# A minibinder for a PadR family regulator

The target was a PadR family transcriptional regulator from Oceanicaulis.

Target sequence: MTDSEAKLDRQMRKGLLGLAALSALAGSPQHGYALAQSLHAVFGASIPEGTLYPLLSGFEAEGWVGTEWDTSRPGPARKVYKITESGREALQRLGTRFAHLADAIQEGF

Starting binder: RYKKAYSFVKDFQGGYRGNPEIFEKMSKLYDDFAEALKKAKTDEEIEEAIKELVEELYKIIGGDDEDDKEDAVDVLFKLVKKEQ

The two are predicted to dock like this:
């Protein structure tokens, strides 16, 4: 693998992080630690908290996710992120665009 | 007021409950940010308060990626403007 290939792969993964995070939250509500673990499993690399939390706050600002504090367990309350209906609609539109781009790149255009 | 903007600091702080010194540094940073926003009268003063918060917060967590800091500033500014 060349240095150029590794750079493109890193850029691709960084560009897809937001879509992947929305997709994970569409599967289930999650607190930040669980979401970071889900994203790590997909990307094969840890997501720094300094990268993750601005992303999630941006989703909240856009109205794509909501937050609730989970106090159902012993220990400190944890913030749980839940995708909204607006977020699901955005995920559907972005997912369709991603699929189209992926098909076009593979088939040639 | 500014509940979502203030909760940005608390997102990080939860991971440091087992470290009282870091937890207290973040509590002070939260208080300083809240006071600066209360006094801010212009968009420039709001942005300055946000930049100070982000710079100090990322020092505490050991983050030095300039793109991450810029994203944090942009998001916080958006939250503050929506909550005015």
């Amino acid at each position: 693998m060349t240095d150029s290939e590794a750079k493109l792969d890193r850029q691709m993964r960084k560009g897809l992080l937001g879509l992947a995070a929305l997709s994970a939250l569409a599967g289930s509500p999650q607190h930040g630690y669980a979401l970071a673990q889900s994203l790590h499993a997909v990307f094969g690399a840890s997501i720094p908290e300094g990268t993750l939390y601005p992303l999630l706050s941006g989703f909240e600002a856009e109205g794509w996710v909501g937050t609730e504090w989970d106090t159902s367990r012993p220990g400190p309350a944890r913030k749980v992120y839940k995708i909204t209906e607006s977020g699901r609609e955005a995920l559907q539109r972005l997912g369709t665009r991603f699929a189209h781009l992926a098909d076009a790149i593979q088939e040639g255009f | 007021r500014y509940k979502k903007a203030y909760s940005f600091v608390k997102d990080f702080q939860g991971g440091y409950r087992g470290n009282p010194e870091i937890f207290e540094k973040m509590s002070k940073l939260y208080d300083d940010f809240a006071e600066a926003l209360k006094k801010a009268k212009t968009d420039e003063e709001i942005e300055e308060a946000i930049k100070e918060l982000v710079e100090e917060l990322y020092k505490i967590i050991g983050g030095d990626d300039e793109d991450d800091k810029e994203d944090a500033v942009d998001v916080l500014f958006k939250l503050v403007k929506k909550e005015q």

All structures and binding outcomes here were computed, not measured.

## The first helix

We began with Gly14Pro, at a glycine in the binder's first helix that had no lasting contact with the target. The prediction classed this variant as strongly affinity-reducing. No reliable bound arrangement emerged, perhaps because proline, rigid and lacking a backbone NH, strained the helix.

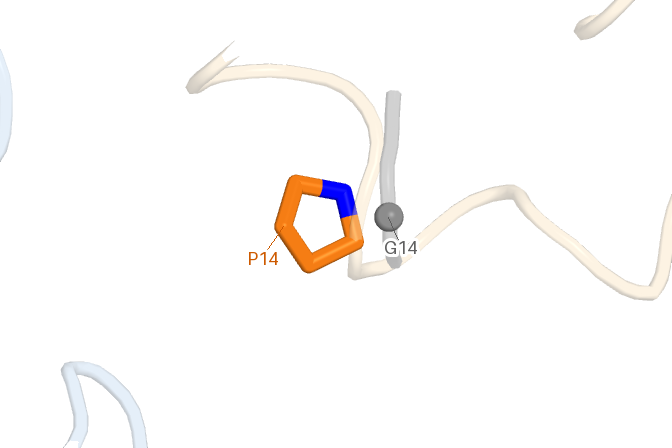
Gly14Pro, with no target residue near enough to draw; close-ups show old side chains in gray, new ones in orange and target residues in blue. Only one of the repeated predictions is pictured each time, with dashes for its possible hydrogen bonds; only those that persist from model to model count as bonds in the text.

Next came Lys4Asn + Phe12Lys + Ala72Met. On the target, Glu60 had met the binder's Lys4, while Glu49, Gly50 and Tyr53 had met its Phe12, and Pro54 its Ala72. Compared with the running best, still the starting design, this variant showed a large loss of predicted affinity. It could not be placed with confidence. Trading an interface ring for a charge was a plausible cause, but the three changes were not separated.

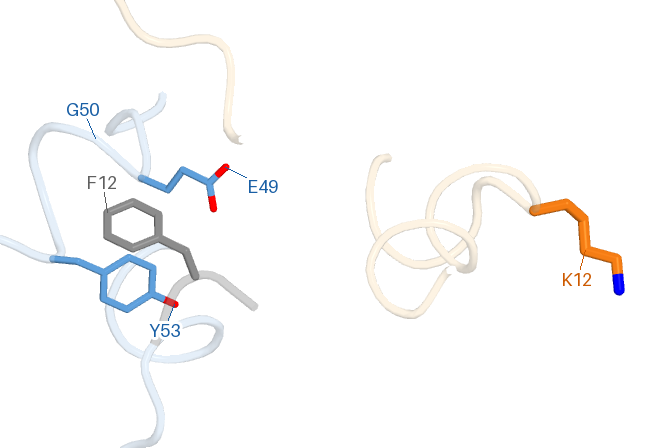
Phe12Lys, overlaid on the earlier pose, with target Glu49, Gly50 and Tyr53.

Asp11Val replaced an aspartate that lay against target Tyr53 and Lys79 and formed a salt bridge with that lysine. The short version: binding was expected to be far worse. The modelled complex was uncertain. Asp11 had been this design's only acidic partner for target Lys79, which may have made it hard to spare.

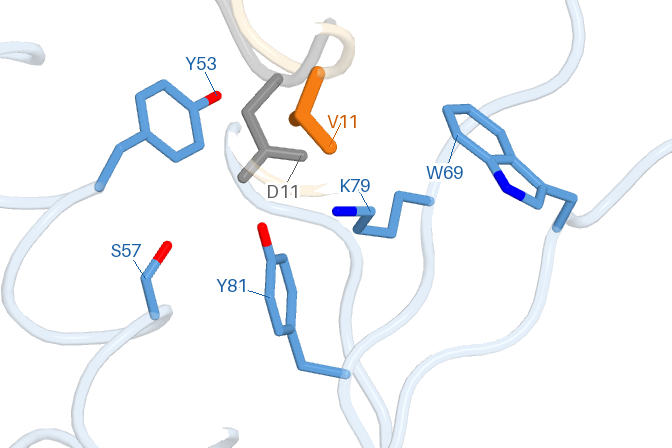
Asp11Val, overlaid on the earlier pose, with target Tyr53, Trp69 and Lys79.

## The loop after the third helix

Phe23Tyr + Lys59Glu + Gly63His altered the binder's second helix, third helix and following loop, at residues that had no regular contact with the target. This variant was classed as affinity-enhancing in the prediction and became the running best. His63 now rested on target Pro48 and Gly50, while binder Asp68 lost its contact with that glycine. The other two new residues still made no lasting contact, so the histidine's added surface was a tempting explanation, though it was never tried alone.

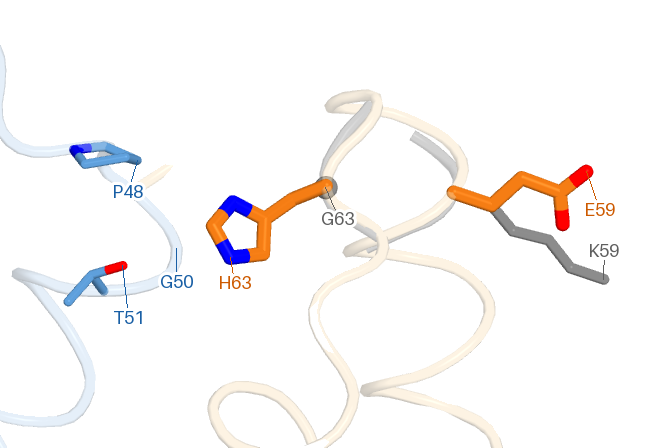
Gly63His and Lys59Glu, with target Pro48, Gly50 and Thr51.

## The aromatic centre and the fourth helix

Phe8Trp enlarged a first-helix ring that sat against target Pro54 and Ser57. Relative to the running best, the variant lost predicted affinity. The tryptophan touched target Tyr53, with a backbone hydrogen bond there and another hydrogen bond to Ser57, but left Pro54. Binder Asp68 regained target Gly50, while binder Lys4, Ser7 and Phe12 each lost a contact. The larger ring may have nudged its helix out of place.

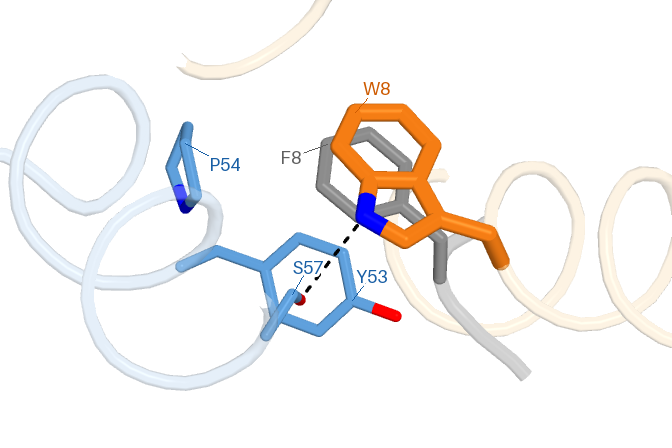
Phe8Trp, with target Tyr53, Pro54 and Ser57.

Leu79Ile reshaped a side chain in the binder's fourth helix that leaned on target Ala61. In short, better binding was predicted, and the change was kept. Isoleucine touched the same alanine. Binder Lys78 gained a salt bridge to target Glu62, and binder Ser7 lost its hydrogen bond to target Lys79. A small shift in seating was possible, but the contacts gave no clear explanation.

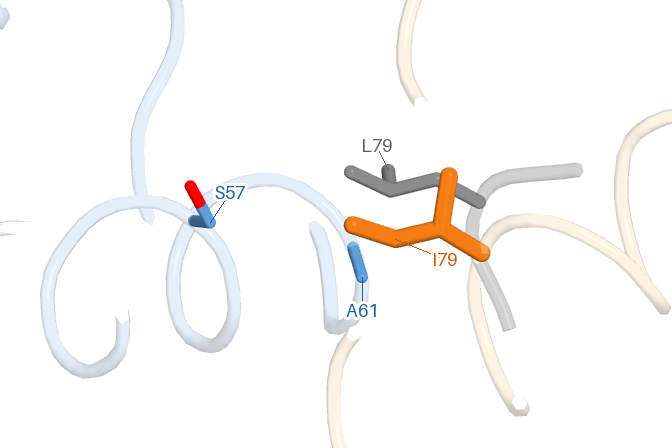
Leu79Ile, with target Ser57 and Ala61.

Phe8Trp + Phe12Arg changed both central rings, which between them covered target Glu49, Gly50, Tyr53, Pro54 and Ser57. The computed classification was strongly affinity-reducing. No dependable complex was found. Tryptophan alone had cost less on an earlier design, suggesting that a charge at binder position 12 added to the damage, even with target Glu49 nearby.

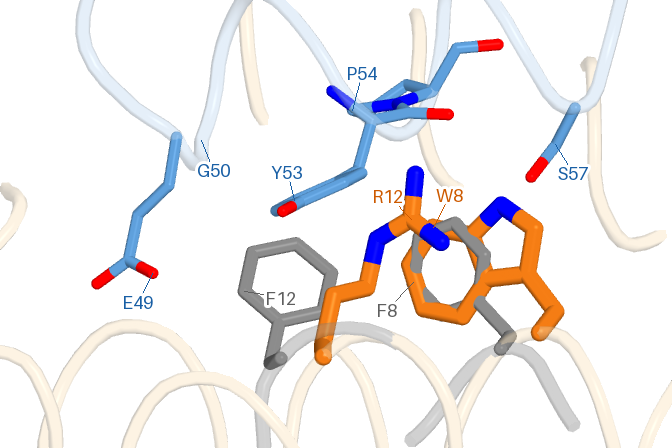
Phe8Trp + Phe12Arg, overlaid on the earlier pose, with target Glu49, Gly50, Tyr53, Pro54 and Ser57.

Phe12Met put a flexible, nonpolar chain in place of the ring that spanned target Glu49, Gly50 and Tyr53. Against the running best, modelled affinity fell. Methionine held on to Tyr53 only, and binder Tyr16 and Ile61 no longer pressed against target Glu49. The site seemed to need a broad, flat shape as well as hydrophobicity.

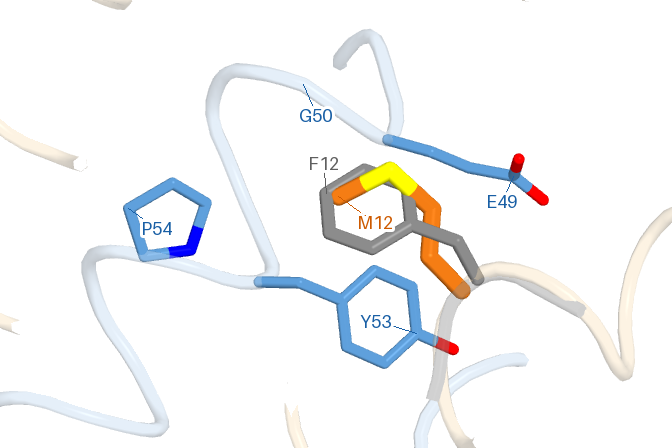
Phe12Met, with target Glu49, Gly50, Tyr53 and Pro54.

## Around the target's Lys79

Ser7Val changed a first-helix serine that only grazed target Lys79. Put briefly, the prediction was worse binding. Valine also just brushed the lysine, and binder Asp11 came away from target Tyr53. Valine is a modest helix former and offered the charge nothing, though the contacts left the cause open.

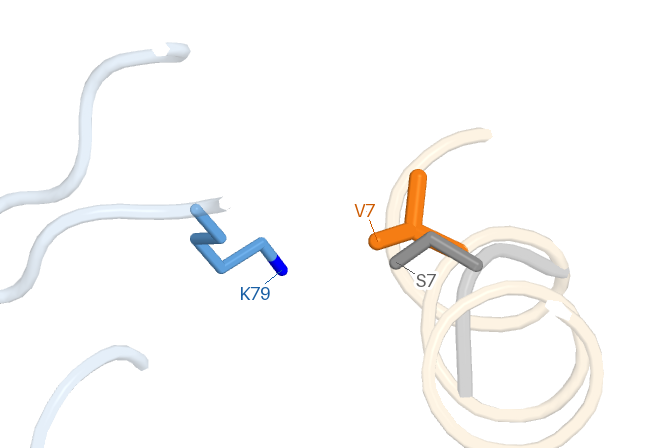
Ser7Val, with target Lys79.

Ser7Glu gave that same serine, at the fringe of target Lys79, a longer, acidic replacement. It was classed as affinity-enhancing by prediction and carried forward. Glu7 lay along the lysine and formed a salt bridge with it, which apparently outweighed the like charge of nearby target Glu60. Binder Asp11 again lost target Tyr53, so that loss alone could not explain how valine had fared.

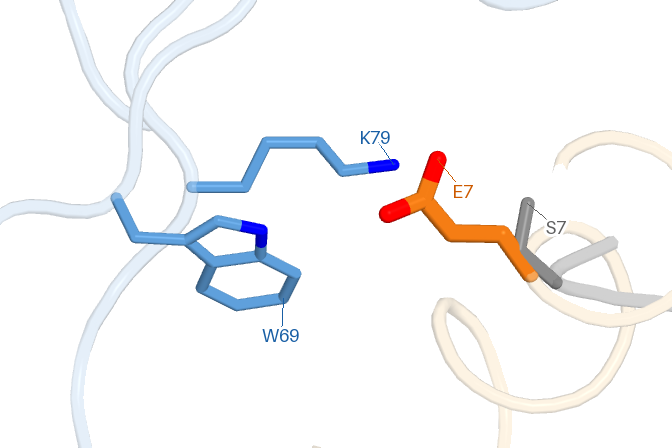
Ser7Glu, with target Trp69 and Lys79.

Then came Asp11Gly + Asp65Tyr + Ile79Leu. Binder Asp11 had formed a salt bridge with target Lys79, loop residue Asp65 had formed one with target Lys14, and Ile79 had skimmed target Ser57 and Ala61. Compared with the running best, predicted affinity dropped sharply. Gly11 scarcely reached target Tyr53, Tyr65 lay on target Arg10, and Leu79 grazed target Ala61. Binder Asp67 and Asp68 found new salt bridges, but Tyr16 and Ile61 stopped packing against target Glu49. Losing both original charge pairs and putting glycine in a helix could each have contributed.

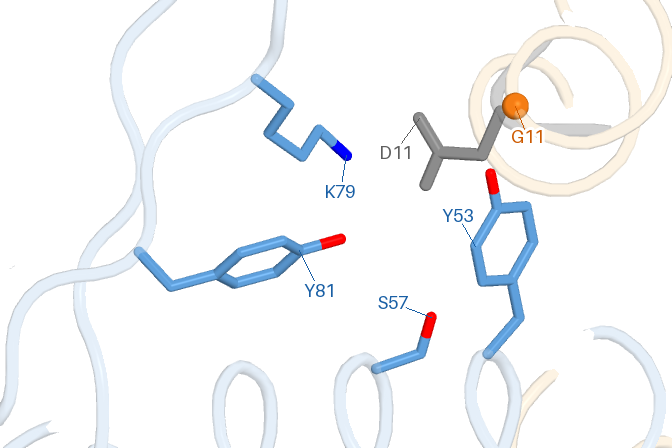
Asp11Gly, with target Tyr53, Ser57, Lys79 and Tyr81.

## Along the target's helix from Gly50 to Gly58

Tyr58Asn + Asp68Glu changed two hydrogen-bonding residues. Tyr58, in the binder's third helix, had covered target Gly50 and bonded to its backbone. Asp68, in the fourth, had bonded to target Thr51 and paired with target Lys14. The predicted class was strongly affinity-reducing, and the binder's position could not be established. Asparagine may have been too short, or glutamate too long, to preserve those bonds.

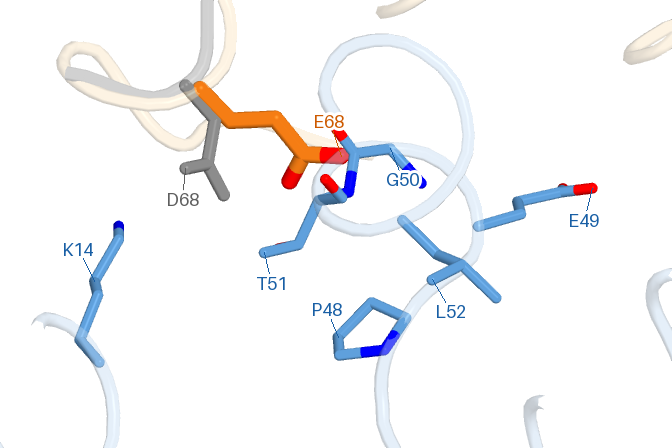
Asp68Glu, overlaid on the earlier pose, with target Lys14, Gly50 and Thr51.

His63Asp + Val75Thr replaced the loop histidine on target Pro48 and Gly50 and a fourth-helix valine on target Ser57 and Gly58. The short version was much worse predicted binding. Asp63 made only glancing contacts, and Thr75 kept target Ser57 but lost Gly58, although binder Ile79 settled against that serine. Both changes made packing residues more polar, which probably suited these small, largely nonpolar surfaces poorly.

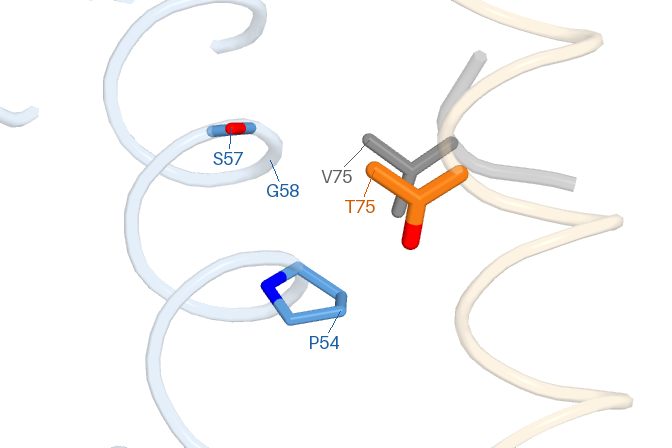
Val75Thr, with target Pro54, Ser57 and Gly58.

## The target's strands and the Pro76 loop

Asp11Val + Arg17Ala removed the aspartate paired with target Lys79 and shortened a loop arginine resting on target Pro76. Compared with the running best, this variant gained predicted affinity, and both changes were kept. Val11 nestled among target Tyr53, Trp69 and Lys79, and Ala17 still touched Pro76. Binder Glu7 added packing and a hydrogen bond to target Trp69, though binder Lys4 came near the like charge of target Lys79.

Why had Asp11Val fared so differently before? Perhaps Glu7 now supplied the salt bridge, freeing position 11 for nonpolar packing. But Arg17Ala and the other accumulated changes could also have mattered.

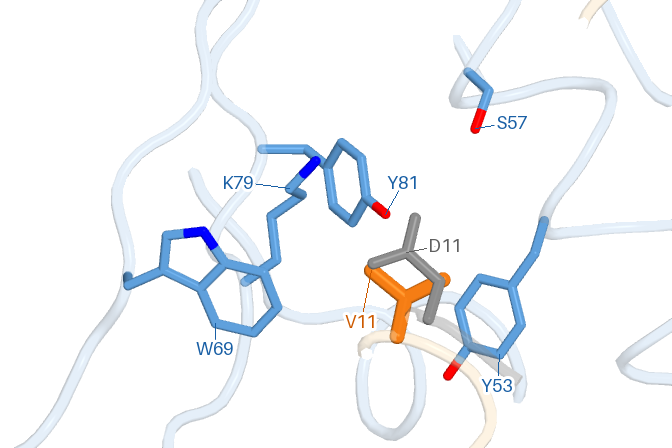
Asp11Val, with target Tyr53, Trp69 and Lys79.

Gly14Pro then returned, at a glycine that now lightly touched target Pro76. In a few words, binding was expected to be worse. This time the proline sat against target Pro76 and Arg78, but strain on the binder's helix plausibly cost more than those contacts repaid.

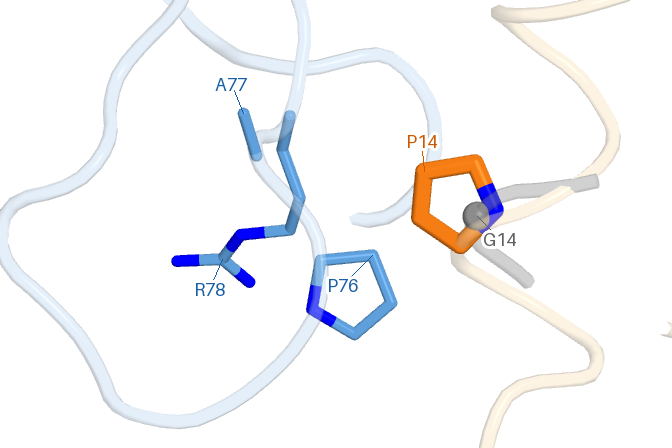
Gly14Pro, with target Pro76, Ala77 and Arg78.

## The rim and the scaffold behind it

Tyr30Gly removed a second-helix side chain that had no persistent contact with the target. The prediction classed it as roughly affinity-neutral, and it was not kept. Glycine made no lasting contact either, which probably explained the indifference, although this did not show that the fold was equally stable.

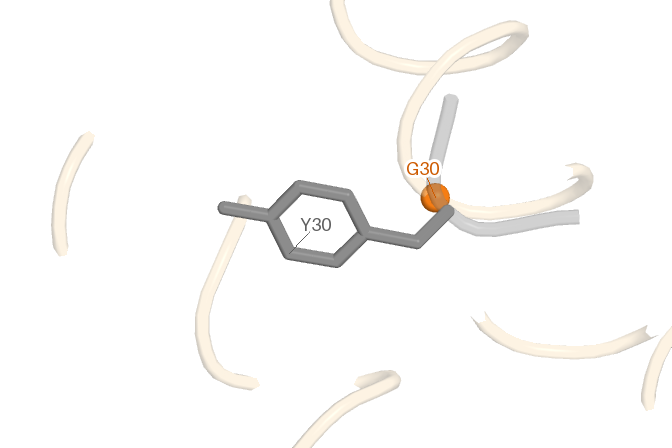
Tyr30Gly, with no target residue near enough to draw.

Lys4Met + Lys51Glu changed two binder lysines. Lys4 had formed a salt bridge with target Glu60 and a hydrogen bond with target Thr67, close to the positive target Lys79, while third-helix Lys51 lay outside the interface. Beside the running best, the variant showed about the same predicted affinity and was not adopted. Met4 lay against target Glu60 and Ala61, binder Ile79 closed on target Ser57 and Ala61, and Glu51 stayed clear. Added packing and less repulsion may have balanced the lost polar bonds.

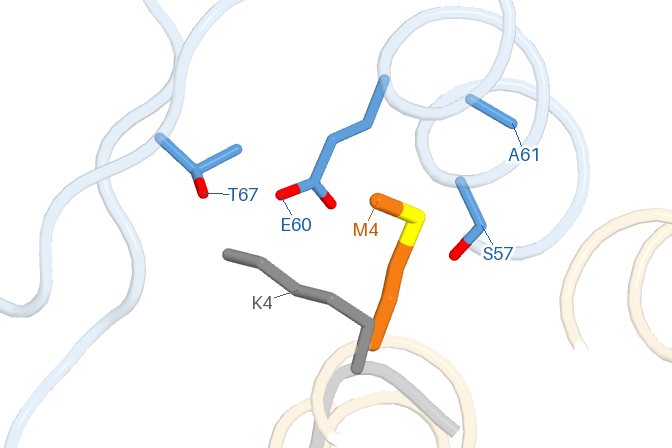
Lys4Met, with target Ser57, Glu60, Ala61 and Thr67.

## What this target wanted from a binder

The overall best design carried Ser7Glu + Asp11Val + Arg17Ala + Phe23Tyr + Lys59Glu + Gly63His + Leu79Ile. It was predicted to bind far better than the start, with a confidently modelled interface.

Final binder: RYKKAYEFVKVFQGGYAGNPEIYEKMSKLYDDFAEALKKAKTDEEIEEAIKELVEELYEIIGHDDEDDKEDAVDVLFKIVKKEQ

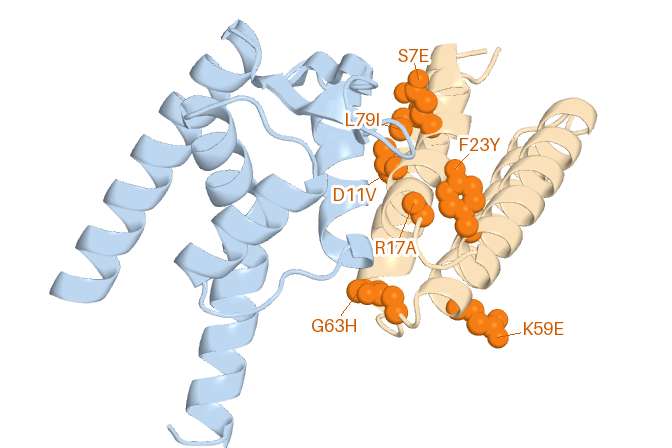
The final complex, with the target in pale blue, the binder in pale orange and side chains that differ from the start as orange spheres.

The predictions favored phenylalanine at binder positions 8 and 12, covering the target helix from Glu49 to Ser57. They also favored an acidic partner for target Lys79. In the best design that was binder Glu7, with Val11 against target Tyr53 and Trp69 and a small Ala17 on target Pro76. Isoleucine was preferred to leucine at binder position 79.

Around that centre, the favored binder kept Tyr58 and His63 over target Gly50, Val75 over target Gly58, and Asp65 and Asp68 paired with target Lys14, although the evidence for these came from combined changes. Binder positions 4, 30 and 51 tolerated the replacements tried.

The predictions argued against proline at binder position 14, valine at 7, a larger ring at 8, a flexible or charged chain at 12, and removing the acid at 11 with no other partner in place for target Lys79.